Engineer: The target is an RNase III domain-containing protein from Verrucomicrobiota: MKVDEVALTKEREEAWIGDAVLALYVREWILARGEGLDGEAFIRFTSNDFLRLHGNPTSVEAEIGRVYQDNDLQAGFDWIETNLLPRFLNREKQLAARDKAGRKKKR

The starting binder is a nanobody, numbered sequentially along its chain: QLQLVESGGGLVQAGGSLRLSCTASGFGRNMGWFRQGPGKEREFVASISVYFGYTYYADSVKGRFTISRDNAKNTLYLQMNSLKSEDTAVYYCATGRYYSSLYYNPALYDYWGKGTRVTVSS

In silico complex, binder last:
């Protein structure tokens, strides 16, 4: 296996782990908000469309996976909270504003 | 086993303030304050999620009470301002192992302190 192929394989495997860490963070965050289950918010937060606001989605998840594996689960959560949650909350505000505008035009 | 110890209760005049503390050997995912007045059932006062820091309050205490925790760790606080006679109760610290939309329900809290008495004189 060439050096470039090893690096790509490692990144994909790190992203495999990081995907699970991100999913756990988002599910716990949704429950901690006290508003009950919200599968649509979970899908939006974990989507490639959202992750792309920060960087390449595979690379973003791979970094989460590396932070988790090099440290612990709380470090992975801290990374998500610092680097992703503020962007998600801002995007949710923008989407809610567009929904209200579209609802006024609904027919 | 988790052990929770409340302190800071006492006698205070209406309009006054008290700060309750709860020290613990550890906390679960939620920490909360509940209270039980004479002849009443235990009722929710406030809660905070441990990692995420979201706070929730009973309507009767919103704007007057503040829940917080010390980042250095195993201490939960309840700052009680503008106290009223109806705030007279034994106040209990509690922690639950799970995040839940039912954070106000005592059944979701696994460990409880023995309580600290707050008496508000009119």
């Amino acid at each position: 296996m060439k050096v470039d192929e090893v690096a790509l394989t490692k990144e994909r495997e790190e992203a495999w782990i990081g995907d699970a860490v991100l999913a756990l963070y988002v599910r716990e965050w949704i429950l901690a908000r006290g508003e009950g289950l919200d599968g649509e918010a979970f899908i939006r937060f974990t989507s490639n469309d959202f992750l792309r606001l920060h960087g390449n989605p595979t690379s973003v998840e791979a970094e989460i996976g590396r932070v988790y594996q090099d440290n612990d689960l709380q470090a992975g959560f801290d990374w998500i909270e610092t680097n992703l949650l503020p962007r998600f909350l801002n995007r949710e505000k923008q989407l809610a504003a567009r929904d209200k505008a579209g609802r006024k035009k609904k027919r | 086993q988790l052990q929770l110890v409340e302190s800071g209760g006492g006698l205070v005049q209406a309009g006054g303030s008290l700060r309750l503390s709860c020290t613990a050997s550890g906390f679960g995912r939620n920490m909360g304050w509940f209270r039980q007045g004479p002849g009443k059932e235990r009722e929710f006062v406030a809660s905070i999620s441990v990692y995420f820091g979201y706070t929730y309050y009973a309507d009767s205490v919103k704007g007057r009470f503040t829940i917080s925790r010390d980042n250095a760790k195993n201490t939960l606080y309840l700052q009680m301002n503008s106290l009223k006679s109806e705030d007279t109760a034994v106040y209990y610290c509690a922690t639950g192992r799970y995040y839940s939309s039912l954070y106000y329900n005592p059944a979701l809290y696994d460990y409880w302190g023995k309580g600290t008495r707050v008496t508000v004189s009119s």

Where do they meet?

Analyst: At target helices carrying Y25 to R33 and Q74 to E81, and the loop from G34 to L37. Binder F52, Y54 and Y99 pack around target A32, while binder R29 forms a salt bridge with target E28. Binder Y51 reaches the second helical stretch, and binder Y56 and Y103 meet the start of the loop. All structures and binding outcomes here are computed, not measured.

Engineer: Each trial mutates the best binder so far, the parent. What comes of R29Y with S100A?

Analyst: Predicted binding is greatly reduced, with no reliable pose. Tyrosine cannot replace arginine's salt bridge to target E28. Since S100 only grazes target L31 and G34, the lost charge is the likelier cause.

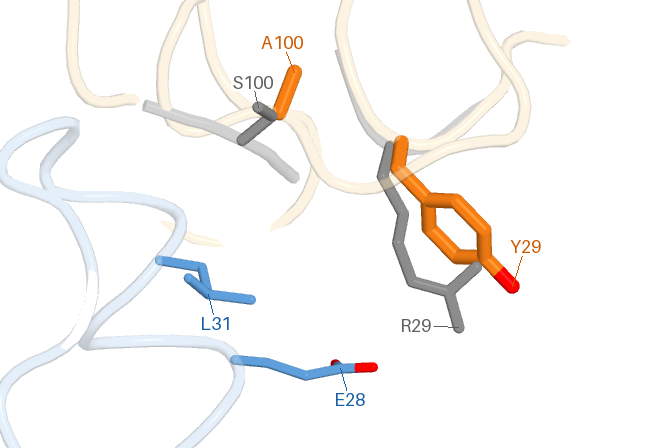
R29Y and S100A on the parent's pose near target E28 and L31, with old side chains gray, new ones orange and target residues blue. Each close-up shows one of several predicted models, with close polar atoms joined by dashes; some don't hold up in repeat predictions, and the text doesn't count them.

Engineer: And F52Y with Y99W?

Analyst: The pair is predicted to be strongly deleterious, leaving the binder's placement uncertain. F52 nestles among target Y25, E28, W29 and A32, and Y99 rests on target E28, L31 and A32. Either an added hydroxyl or a larger ring might fit badly there.

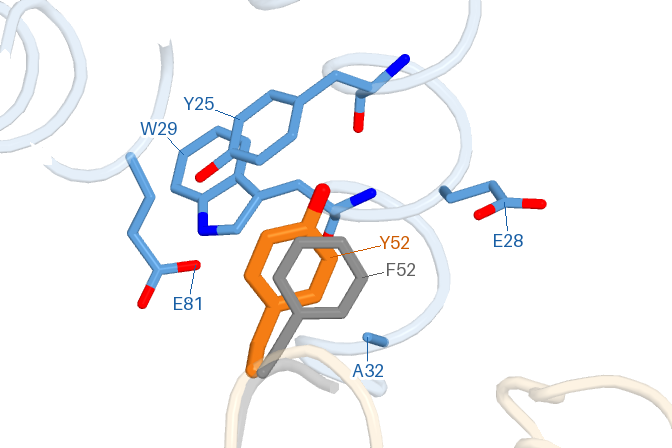
F52Y on the parent's pose, among target Y25, E28, W29 and A32.

Engineer: What about R29H with S100Y?

Analyst: This is a much poorer predicted binder, without a dependable pose. Mostly uncharged histidine is probably a weak partner for target E28, and tyrosine may crowd target L31, which serine only brushes.

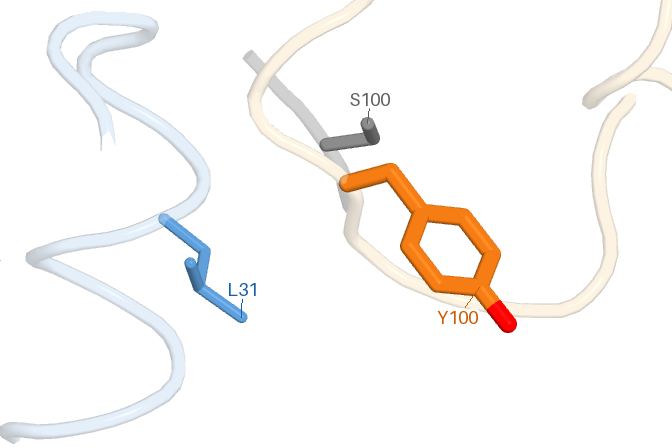
S100Y beside target L31.

Engineer: How does Y51R with P106E fare?

Analyst: It is predicted to be about neutral, so the parent stays. Y51 packs against target Q74, F77 and E81, hydrogen bonding to the F77 and D78 backbone and the D78 side chain. Arginine keeps the F77 packing and forms salt bridges with target D78 and E81, plausibly an even trade. Neither residue at binder position 106 makes a steady contact.

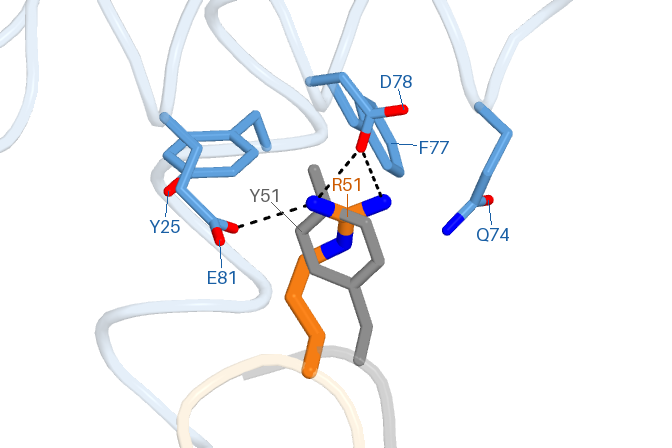
Y51R near target F77, D78 and E81.

Engineer: What does F52D do?

Analyst: It is expected to reduce affinity sharply, and no trustworthy pose emerges. Aspartate removes the ring lying against target Y25 and W29, and would put a negative charge near target E28.

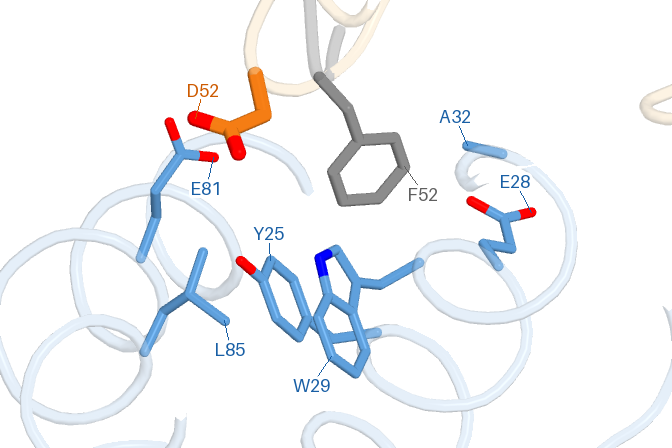
F52D on the parent's pose, near target Y25, E28 and W29.

Engineer: And Y51P with S100P?

Analyst: Predicted binding falls steeply, with no clear docking position. Proline cannot reproduce tyrosine's hydrogen bonds to target F77 and D78. S100 makes little contact, but either proline could distort its binder loop.

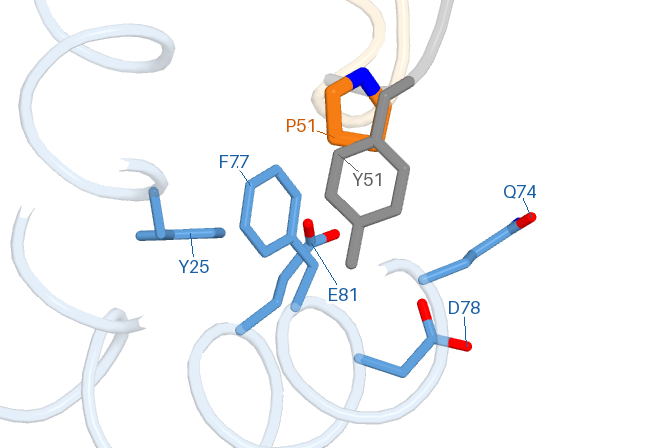
Y51P on the parent's pose, near target F77, D78 and E81.

Engineer: What about Y54F with S101N?

Analyst: Predicted binding is improved, and this becomes the parent. F54 gives up a hydrogen bond to target W29 but still packs against W29, A32 and R33, suggesting that the ring suffices. S101 only skims the target loop, whereas N101 settles against G36 there. Either mutation could supply the gain.

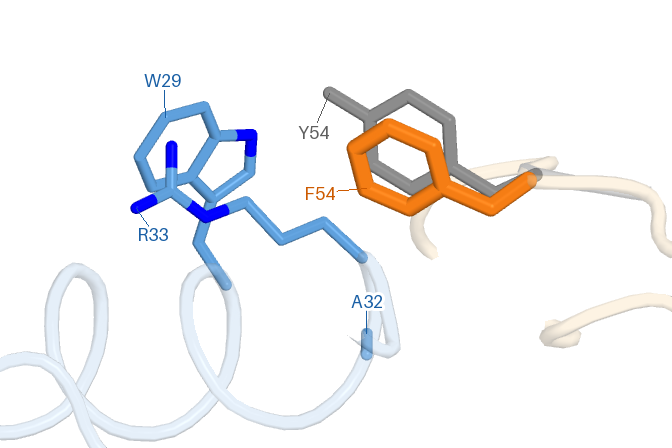
Y54F beside target W29, A32 and R33.

Engineer: How does R29K with S49N fare?

Analyst: The pair is expected to enhance affinity, and both carry forward. Lysine preserves the salt bridge to target E28. Where serine hardly reaches target A32, the longer asparagine packs against it and hydrogen bonds to its backbone. That may explain the gain, though neither mutation is isolated.

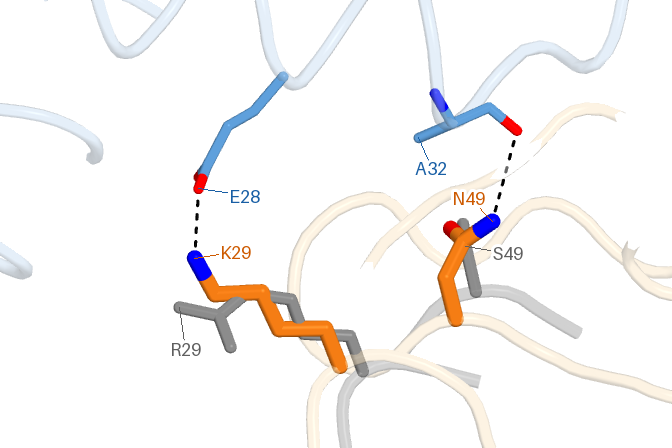
R29K and S49N with target E28 and A32.

Engineer: And K29D with F54M?

Analyst: That is a far poorer predicted binder, lacking a reliable pose. Aspartate likely repels target E28, which lysine attracts, and flexible methionine may cover target W29, A32 and R33 less well than a flat ring.

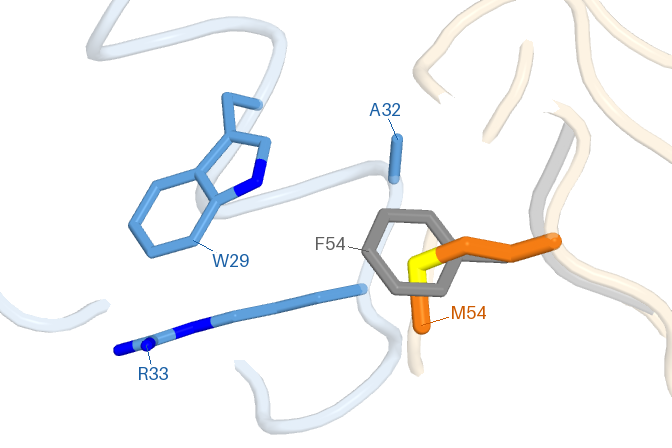
F54M on the parent's pose, beside target W29, A32 and R33.

Engineer: What comes of F52L with Y56E?

Analyst: Predicted binding is greatly reduced, and the pose is unresolved. Leucine may underfill the space by target Y25 and W29. Glutamate cannot donate hydrogen bonds as the Y56 hydroxyl can, which may cost the links to the target backbone at A32, R33 and G34.

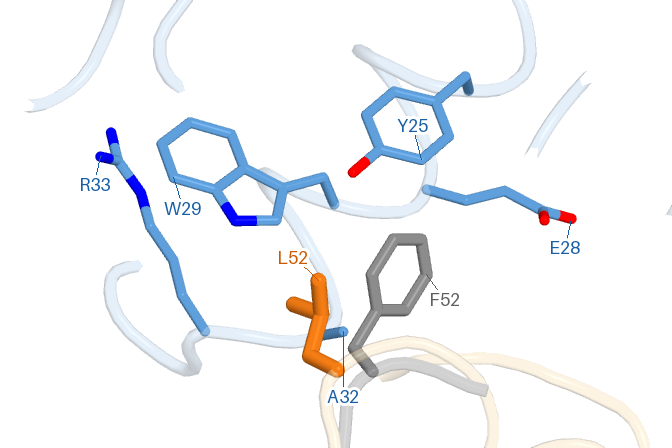
F52L on the parent's pose, among target Y25, E28, W29 and A32.

Engineer: What about K29R with Y99F?

Analyst: Together they are predicted to be strongly deleterious. F99 keeps the packing on target E28, L31 and A32, but R29 loses the salt bridge and holds no steady contact. Binder Y51 also loses its packing on target F77 and its bonds to the F77 and D78 backbone. Arginine makes the bridge in the starting design, so the changed surroundings or the missing Y99 hydroxyl may be responsible.

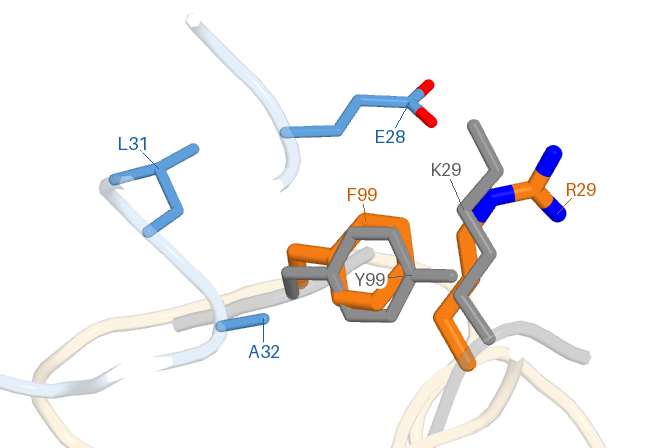
Y99F and K29R near target E28, L31 and A32.

Engineer: And Y51F with N101E?

Analyst: Expected affinity drops sharply. F51 retains this parent's packing on target Y25, Q74, F77 and E81, but loses the hydrogen bonds to F77, D78 and E81. E101 touches target G34 in addition to G36. The missing hydroxyl is a plausible cause, although a negative charge near target E35 could contribute.

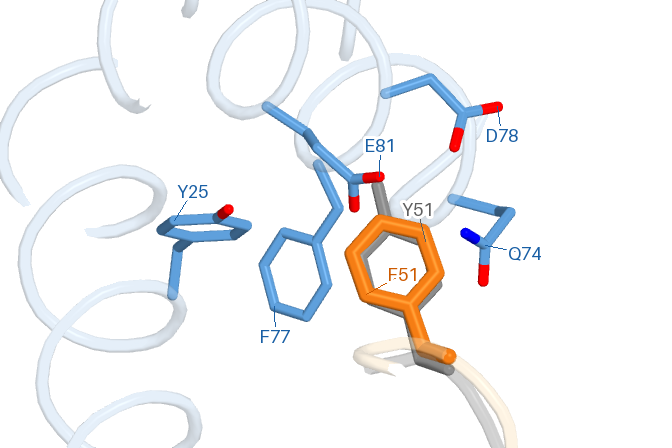
Y51F among target Y25, Q74, F77, D78 and E81.

Engineer: How does N49G with N101G fare?

Analyst: It is a much poorer predicted binder, with no settled placement. The glycines remove the side chains that meet target A32 and G36, and may also loosen the binder's backbone.

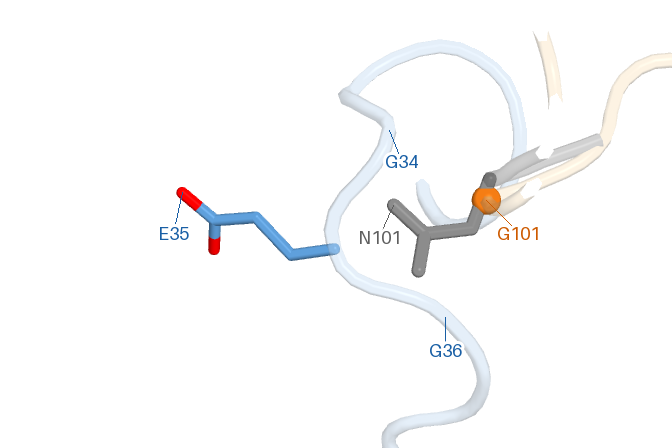
N101G beside target G34, E35 and G36.

Engineer: And F52I with Y56L?

Analyst: Predicted binding is far weaker, and the pose is uncertain. Isoleucine may match target Y25 and W29 less well than a ring, and leucine's side chain cannot make tyrosine's hydrogen bonds to the target backbone.

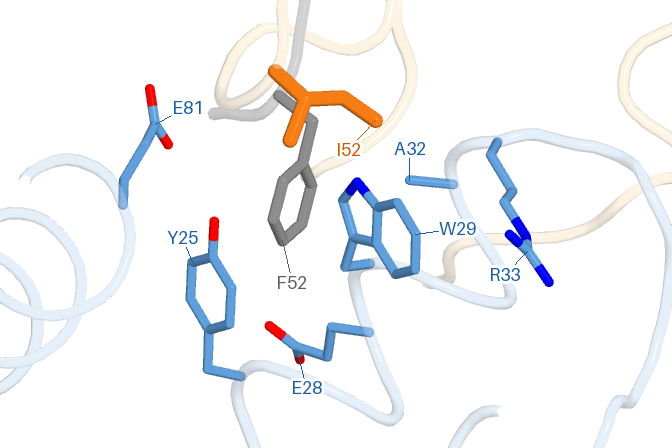
F52I on the parent's pose, among target Y25, E28, W29 and A32.

Engineer: What about N49F with N101T?

Analyst: These are predicted to be highly deleterious, leaving no credible pose. Phenylalanine adds bulk and lacks an amide to bond with the target A32 backbone, while branched threonine may fit less well against target G36.

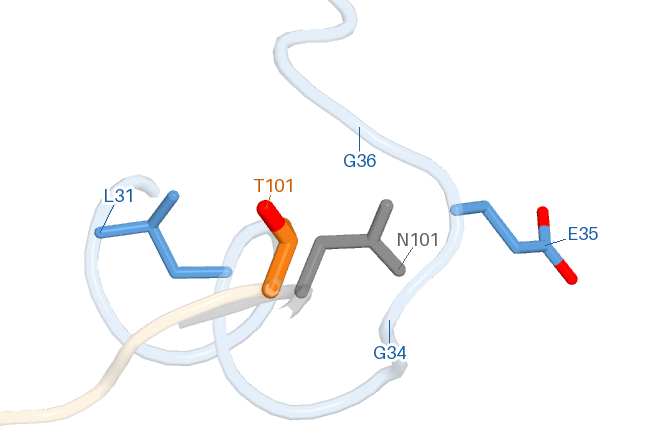
N101T near target L31, G34, E35 and G36.

Engineer: What does Y56H do?

Analyst: It is predicted to be beneficial and is kept. Tyrosine hydrogen bonds to the target backbone at A32, R33 and G34 and packs against R33, whereas histidine keeps only the R33 backbone bond. However, binder N101 gains hydrogen bonds to the target E35 and G36 backbone, and binder Y103 regains packing on target G34. The smaller ring may let these residues settle against the loop.

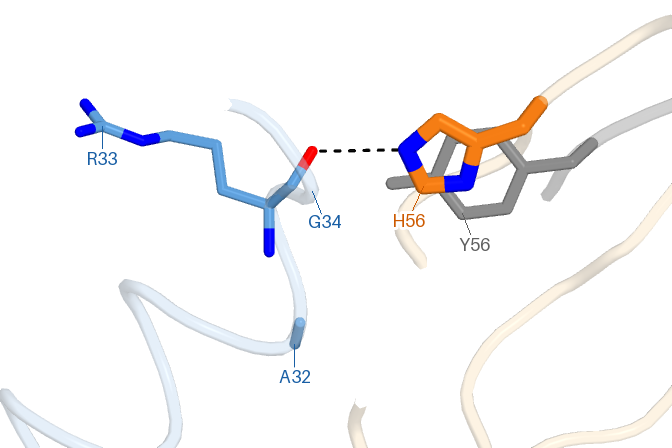
Y56H beside target A32, R33 and G34.

Engineer: Which design is best overall?

Analyst: The one carrying R29K, S49N, Y54F, Y56H and S101N: QLQLVESGGGLVQAGGSLRLSCTASGFGKNMGWFRQGPGKEREFVASINVYFGFTHYADSVKGRFTISRDNAKNTLYLQMNSLKSEDTAVYYCATGRYYSNLYYNPALYDYWGKGTRVTVSS

It is a far better predicted binder than the start, with moderate confidence in its modelled interface.

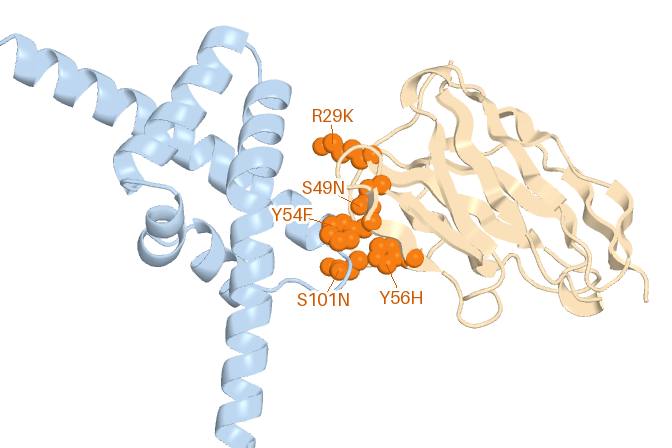
The final complex, with the target pale blue, the binder pale orange and side chains that differ from the start as orange spheres.

Engineer: What does this target want from a binder?

Analyst: The predictions favor aromatic packing by binder F52, F54 and Y99 on the target helix around W29 and A32, with lysine at binder position 29 pairing with target E28. Binder position 51 suits a polar partner for target D78 and E81, either tyrosine or arginine. They also favor binder N49 against target A32, binder H56 bonding to the target R33 backbone, and binder N101 and Y103 along the target loop.

They disfavor replacing binder F52, removing the positive charge at 29, putting phenylalanine or proline at 51, and changing Y99 or the two asparagines. Apart from F52D, those warnings rest on paired mutations, so each position's share remains uncertain.